# Substitutions in a nanobody against endosialidase

The target is an endosialidase from Eubacteriales, possibly a single domain of it.

Target sequence: MSIMYRRIKMSVINDLINIESDSLDFGNYELATKTKKDGIEYKGDIYKIKTFNEITKLEKNGMFVYESVPGTTVHGFRSSEEDVSFIVEGTETSSITLELEPETDYKIHIDDIYVGKNKTNLGGKLSISVDLEPGREVKVDVRKAFD

Starting nanobody, numbered sequentially along the chain: QVQLQESGGGLVQPGSSLRLSCAASGFTFSSHGLHWVRQAPGKGPEWVSIIFSRGDITNYATSVKGRFSISRDNPSKTLYLQMNSLRPEDSAVYYCARGVVLLNGSPDLFGAFKYRGQGTQVTVSS

Structure prediction before any mutation:
Amino acid sequence: MSIMYRRIKMSVINDLINIESDSLDFGNYELATKTKKDGIEYKGDIYKIKTFNEITKLEKNGMFVYESVPGTTVHGFRSSEEDVSFIVEGTETSSITLELEPETDYKIHIDDIYVGKNKTNLGGKLSISVDLEPGREVKVDVRKAFD
Amino acid sequence: QVQLQESGGGLVQPGSSLRLSCAASGFTFSSHGLHWVRQAPGKGPEWVSIIFSRGDITNYATSVKGRFSISRDNPSKTLYLQMNSLRPEDSAVYYCARGVVLLNGSPDLFGAFKYRGQGTQVTVSS
């Protein structure tokens, strides 16, 4: 059975965003046209998702917290004062931008491997490229660095 | 298995040009962004440039912007770096790599660029 069939992951989020108890799943990079869903309440905040093959963007109270180019699907998105973590899937190398604390150092792990430290700009933006390909889930952890 | 092989390095005078090539195999070339990374003797690694999968988006380290040009040919699975107006400080081993770019960061060479070739030496000297 498993040798004859690839395990098909339910990778994209057909409802564009799903609320879990402590995380969000969002994004559908298989869509040909930009599709949005707004007014999503989660833990006292209002979320909006815009997603398709060219972009995935999650906004919280009108301010983006995640953006990818091209589009991606994200599982287990968790954000706190000190950490952002998620699993991401997509078809090709993607640029991911996060909204974090301004002018702050963060340590980055990809699939639990330390890949370096980055400092956010004046607007709190941190951008990384992630090496994605079909069928691969990539774990991303971004943690505030304390000296 | 991912394979990357750099070529085209050499000994040149300041102001010269060189074109580096990187032959790739063992992965879907057209789905991956590729990087050039360099390392001079006694120094840490320095990220040089990225080109995204389709070749339409590129970015460069400030030290090389305006002088270097990254390109790719997806049918031939080949990455290029055109280096113009070479300076002695460009002397280094140049690596073709797959991985993560941290544009304003301090990358860990082994973690950030897990897949890289053997490198090609560029020496700029009068």
């Amino acid at each position: 059975m498993s040798i004859m069939y690839r395990r098909i992951k339910m990778s994209v989020i057909n409802d564009l965003i799903n609320i879990e108890s402590d995380s969000l799943d969002f994004g559908n990079y298989e869509l040909a046209t930009k599709t949005k869903k707004d007014g999503i309440e989660y833990k006292g905040d209002i979320y909006k998702i815009k997603t398709f093959n060219e972009i995935t963007k999650l906004e919280k109270n009108g301010m983006f917290v995640y953006e990818s180019v091209p589009g991606t699907t994200v599982h287990g998105f968790r954000s706190s004062e000190e950490d952002v973590s998620f699993i991401v899937e997509g078809t090709e190398t993607s640029s991911i931008t996060l909204e974090l604390e301004p002018e702050t150092d963060y340590k980055i792990h990809i699939d639990d491997i330390y890949v370096g430290k980055n400092k956010t700009n004046l607007g709190g933006k941190l951008s990384i490229s992630v090496d994605l390909e079909p069928g691969r889930e990539v774990k991303v952890d971004v943690r505030k660095a304390f000296d | 298995q991912v394979q990357l092989q750099e070529s085209g390095g050499g000994l040149v005078q300041p102001g010269s040009s060189l074109r580096l090539s990187c032959a790739a195999s063992g992965f879907t070339f057209s789905s991956h962004g590729l990087h050039w990374v360099r390392q001079a003797p006694g120094k840490g690694p320095e990220w040089v440039s990225i080109i995204f999968s389709r070749g339409d988006i590129t970015n460069y380290a400030t030290s090389v912007k305006g002088r270097f040009s990254i390109s790719r040919d997806n049918p031939s699975k080949t990455l290029y770096l055109q280096m113009n107006s070479l300076r002695p400080e460009d002397s280094a081993v140049y690596y073709c790599a797959r991985g993560v770019v941290l544009l304003n960061g301090s990358p860990d060479l082994f973690g950030a660029f897990k897949y890289r070739g053997q490198g090609t030496q560029v020496t700029v000297s009068s």

All structures and binding outcomes here are predictions, with no measurements behind them.

## CDR3 and CDR1

N104G, in CDR3, ranks level with the starting design and is not kept. Binder Asn104 only grazes target Asn118 and Lys119, and glycine still grazes Asn118, so this side chain seems to contribute little.

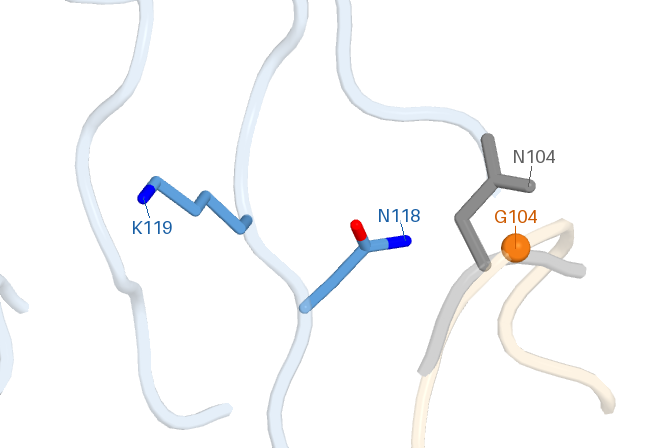
N104G beside target Asn118 and Lys119, with the old side chain gray, the new one orange and target residues blue. Dashes in these pictures mark polar contacts in a single prediction; the description keeps to bonds found in a majority of the models.

R98Y with V101A, both in CDR3, ranks far below the start. Binder Arg98 originally forms a salt bridge with target Asp131, while the Val101 backbone hydrogen-bonds to target Ser129. Tyrosine cannot supply that charge, but the variant has no reliable pose, leaving the cause uncertain.

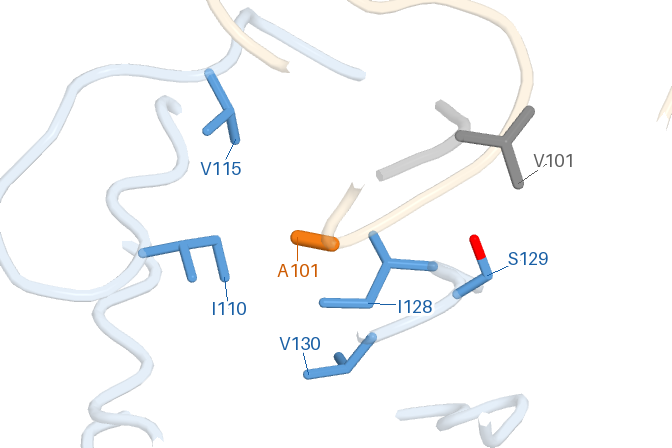
V101A, laid onto the earlier design's pose, near target Ile110, Val115 and Ser129.

G33A in CDR1 with S106G in CDR3 underperforms the start in silico. Binder Ala33 keeps the backbone hydrogen bond to target Thr93 and now presses against it, while Gly106 has no steady contact. In CDR2, Phe52 loses target Thr93 and Ser95, and Ser53 loses target Glu92. The added methyl may push that loop away.

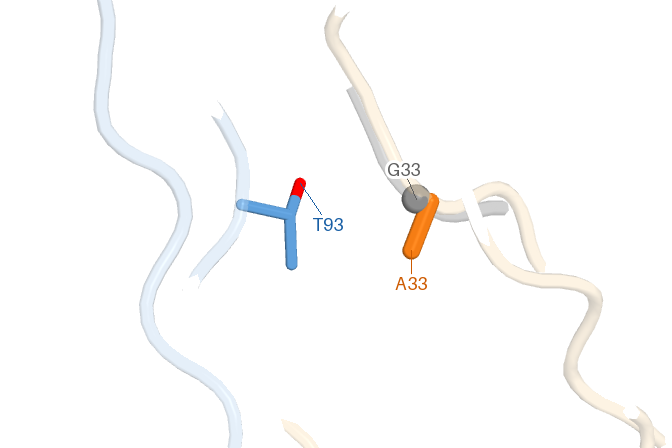
G33A beside target Thr93.

S31R, in CDR1, outperforms the start in silico and becomes the best design so far. Like serine, binder Arg31 rests against target Glu92 and pairs backbones with Thr93. It also hydrogen-bonds to the target's Thr91 backbone and lies against Pro134. Its longer reach probably explains the gain, since no salt bridge appears.

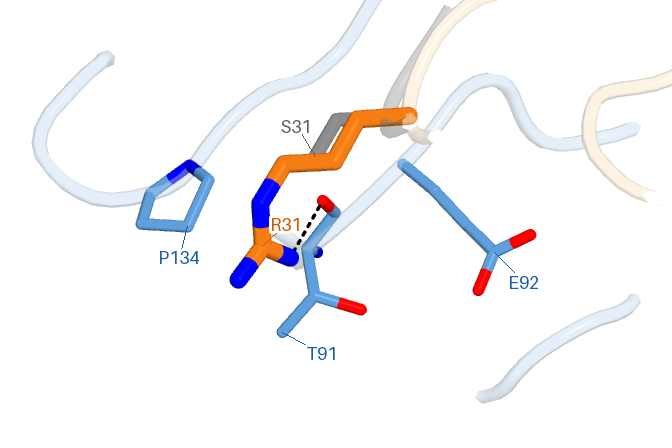
S31R with target Thr91, Glu92 and Pro134.

## CDR3 along the target's strands

S106E leaves the ranking essentially unchanged and is set aside. Binder Ser106 brushes target Lys117, whereas Glu106 pairs backbones with it. The opposite charges form no salt bridge, which may be why glutamate adds little.

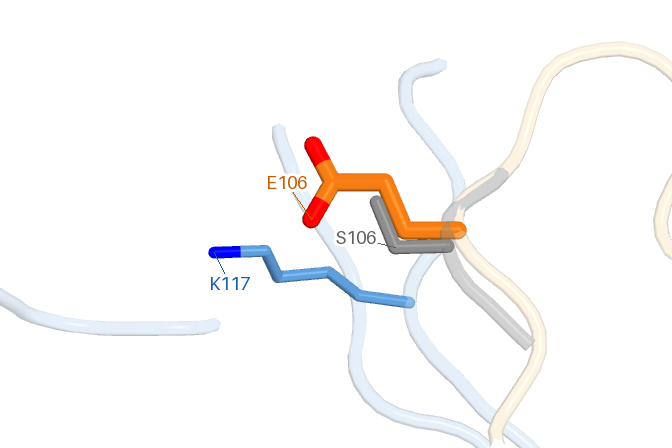
S106E beside target Lys117.

S106E with G111N also ties with the best design so far and is not kept. Binder Glu106 pairs with and leans on target Lys117. Where glycine made only faint contact, binder Asn111 meets target Ile113 and Val115 and hydrogen-bonds to the Tyr114 backbone. These extra contacts bring no predicted benefit.

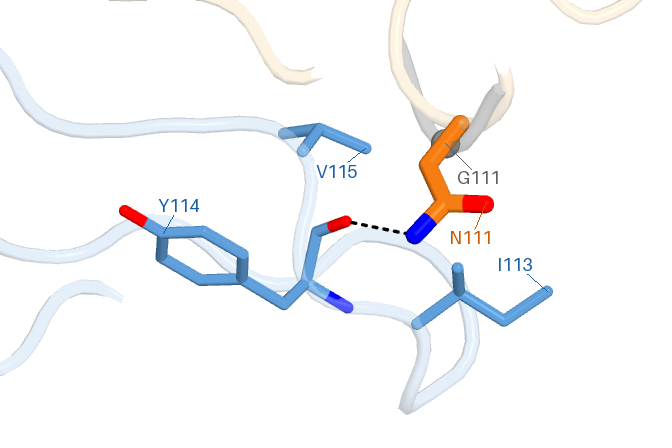
G111N with target Ile113, Tyr114 and Val115.

L103I with G111N ranks higher, and both are carried forward. Binder residue 103 moves from target Ser127 to Ile108, Val115, Gly116 and Asn118, while binder Asn111 only skims target Tyr114. Backbone pairing with target Ser129 passes from binder Val101 to Leu102, and binder Asn104 pairs with target Ser127. Isoleucine's beta-branching favors extended backbones and may encourage this rearrangement, though neither substitution is tested alone.

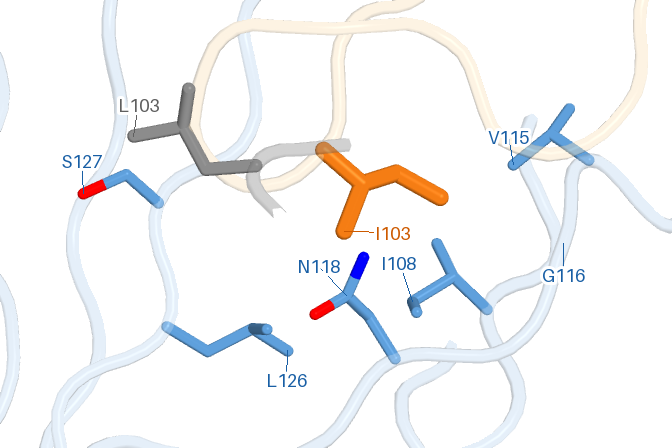
L103I among target Ile108, Val115, Gly116, Asn118 and Ser127.

V100S with L102A is expected to help, giving a new best design so far. Binder Val100 had little contact, whereas Ser100 sits against target Ile110 and hydrogen-bonds to the Asp131 backbone. Binder residue 102 leaves target Ser129 for Asn118, and binder Phe52 gains contact with target Ser95 and Ser129. Together, the smaller side chains may let the loop settle more comfortably.

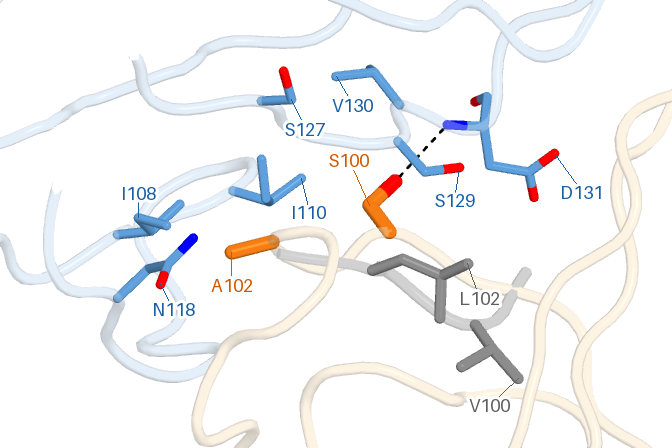
V100S and L102A with target Ile110, Asn118, Ser129 and Asp131.

## CDR2 and CDR1 at the acidic loops

S53N with R54S, in CDR2, ranks lower than the best design so far. Binder Asn53 turns weak contacts into hydrogen bonds with target Glu92 and the Thr93 backbone. However, Ser54 loses arginine's light touch on target Glu92, and binder Arg31 releases target Thr91 and Pro134. Disturbing CDR1, or removing positive charge near an acid, may outweigh the new bonds.

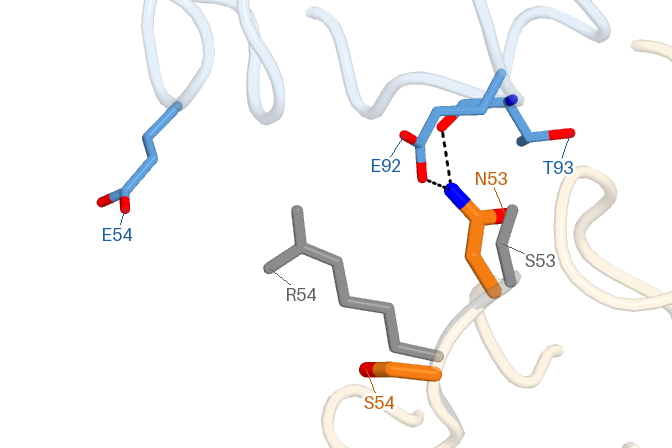
S53N and R54S near target Glu54, Glu92 and Thr93.

R31S with H32N is far less likely to bind, by the model. Binder Ser31 still pairs with target Thr93 but gives up Thr91 and Pro134. Binder Asn32 keeps histidine's hydrogen bond to target Asp131 but not its contact with Glu133, and some CDR3 contacts also vanish. This fits the earlier benefit of arginine, although H32N may share the cost.

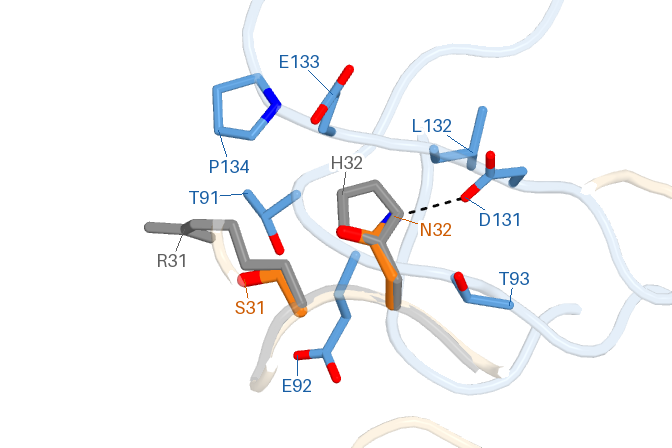
R31S and H32N with target Thr91, Thr93, Asp131, Glu133 and Pro134.

## Backbone pairing and its neighbours

A102H with P107Y is expected to hurt. Binder His102 trades alanine's contact with target Asn118 for backbone pairing with Ser129, while binder residue 107 stays marginal to the interface. Binder Ile103 loses its backbone hydrogen bonds to target Asn118 and Ser127, suggesting that the bulkier pair shifts the loop.

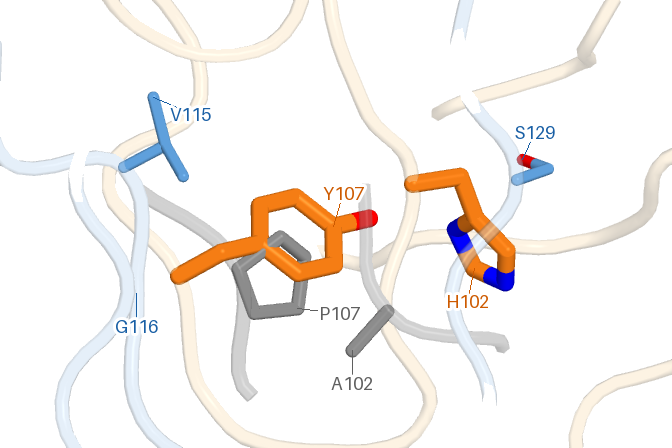
A102H and P107Y near target Val115, Gly116 and Ser129, with the old binder laid onto the new pose.

R31T with A112V underperforms by a wide margin in silico. Binder Thr31 touches target Glu92 and pairs with Thr93 but, like serine, misses Thr91 and Pro134. Binder Val112 rests on target Val115 as alanine did. Binder His32 also loses target Asp131 and Glu133, so weakened CDR1 anchoring is plausible, though A112V may contribute.

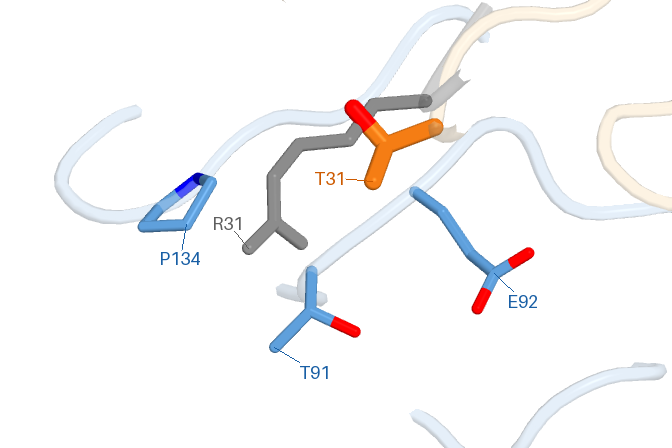
R31T with target Thr91, Glu92 and Pro134.

G99A with I103L ranks far lower. Binder residue 99 makes little contact either way. Binder Leu103 lies against target Ile108, Ile128 and Gly116 through Asn118, but lacks isoleucine's backbone hydrogen bonds to Asn118 and Ser127. Binder Ser100 also leaves target Ile110. Losing either glycine's flexibility or isoleucine's branching could reshape CDR3.

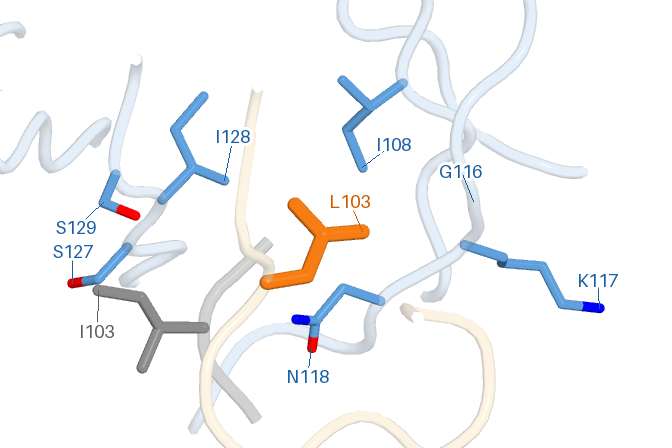
I103L among target Ile108, Asn118, Ser127 and Ile128.

S53T alone is less likely to bind, by the model. Binder Ser53 only grazes target Glu92 and Thr93, while threonine hydrogen-bonds to Glu92 and rests against it. The contacts do not explain the drop.

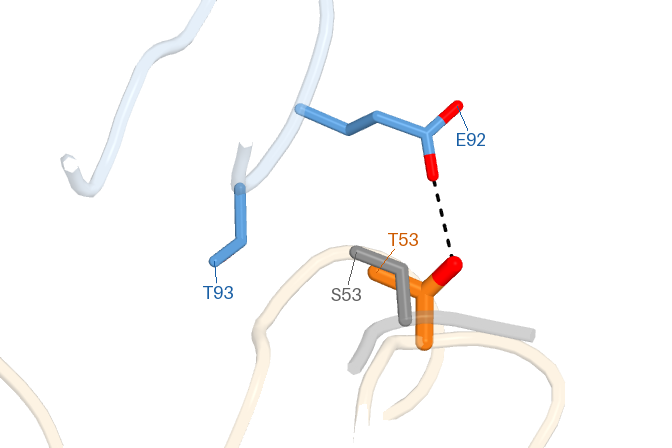
S53T beside target Glu92 and Thr93.

G33H with A112M is expected to hurt greatly. In the best design so far, the binder's Gly33 backbone bonds to target Thr93, and Ala112 touches target Val115. The variant cannot be placed with confidence, so crowding by either larger side chain is only a possibility.

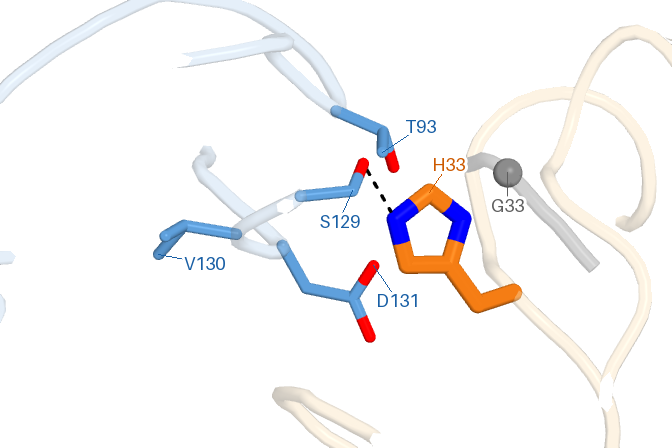
G33H with target Thr93, Ser129, Val130 and Asp131.

H32R with I103L ranks below the best design so far. Binder Arg32 loses target Glu133 but forms a salt bridge with Asp131, touches Glu92 and bonds to the Thr91 and Leu132 backbones. Binder Arg31, meanwhile, loses target Thr91 and Pro134, so the adjacent arginines may compete. Binder Leu103 keeps its backbone bonds this time but loses target Ile128, another possible cost.

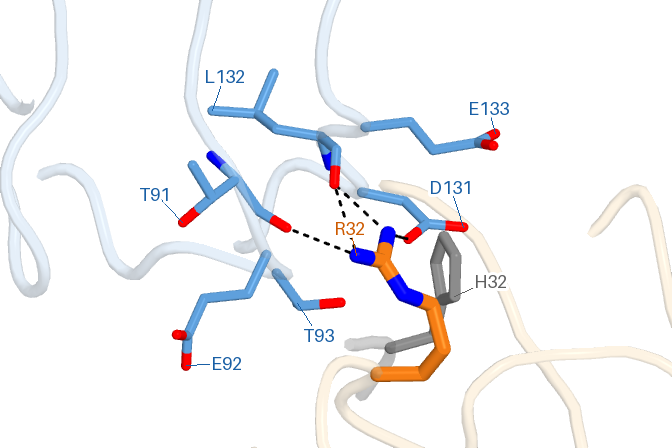
H32R with target Thr91, Glu92, Asp131, Leu132 and Glu133.

## The whole interface

The best design overall carries S31R, V100S, L102A, L103I and G111N. It ranks far higher than the start, and its interface is predicted with confidence.

Final sequence: QVQLQESGGGLVQPGSSLRLSCAASGFTFSRHGLHWVRQAPGKGPEWVSIIFSRGDITNYATSVKGRFSISRDNPSKTLYLQMNSLRPEDSAVYYCARGSVAINGSPDLFNAFKYRGQGTQVTVSS

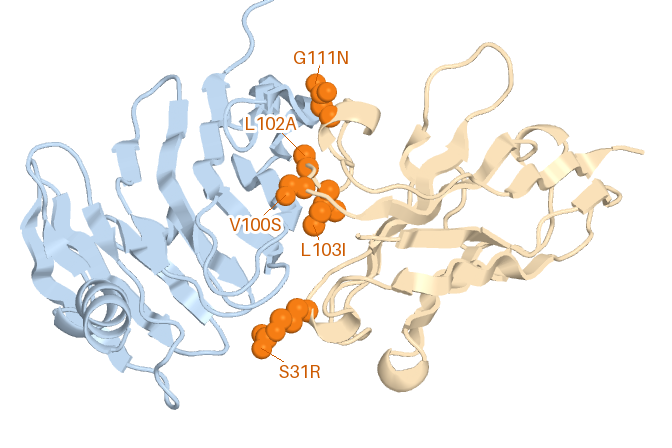
The final complex, with the target pale blue, the binder pale orange and side chains that differ from the start as orange spheres.

At the target's acidic loops, the predictions favor a long arginine at binder position 31, reaching target Thr91 and Pro134. This is the only gain traced to a single substitution. Beside it, they favor keeping binder His32 hydrogen-bonded to target Asp131, a minimal Gly33 and a small Ser53. The binder's aromatic Phe52 covers target Thr93 through Ser95, and its positive Arg98 bridges target Asp131 and Glu133.

Along the strands, the predictions favor a CDR3 that pairs backbone to backbone: binder Val101, Ile103, Ser106 and Asp108 meet target Ser129, Ser127, Lys117 and Val115, respectively. The preferred binder side chains are small at 100 and 102 and beta-branched at 103, although that evidence comes from paired substitutions.

The predictions argue against shortening binder Arg31 or enlarging Ser53 and, less certainly, against adding bulk at 33, 99 or 102 or a second arginine at 32. A new hydrogen bond or salt bridge is not enough by itself to raise predicted binding, especially when neighbouring contacts are lost.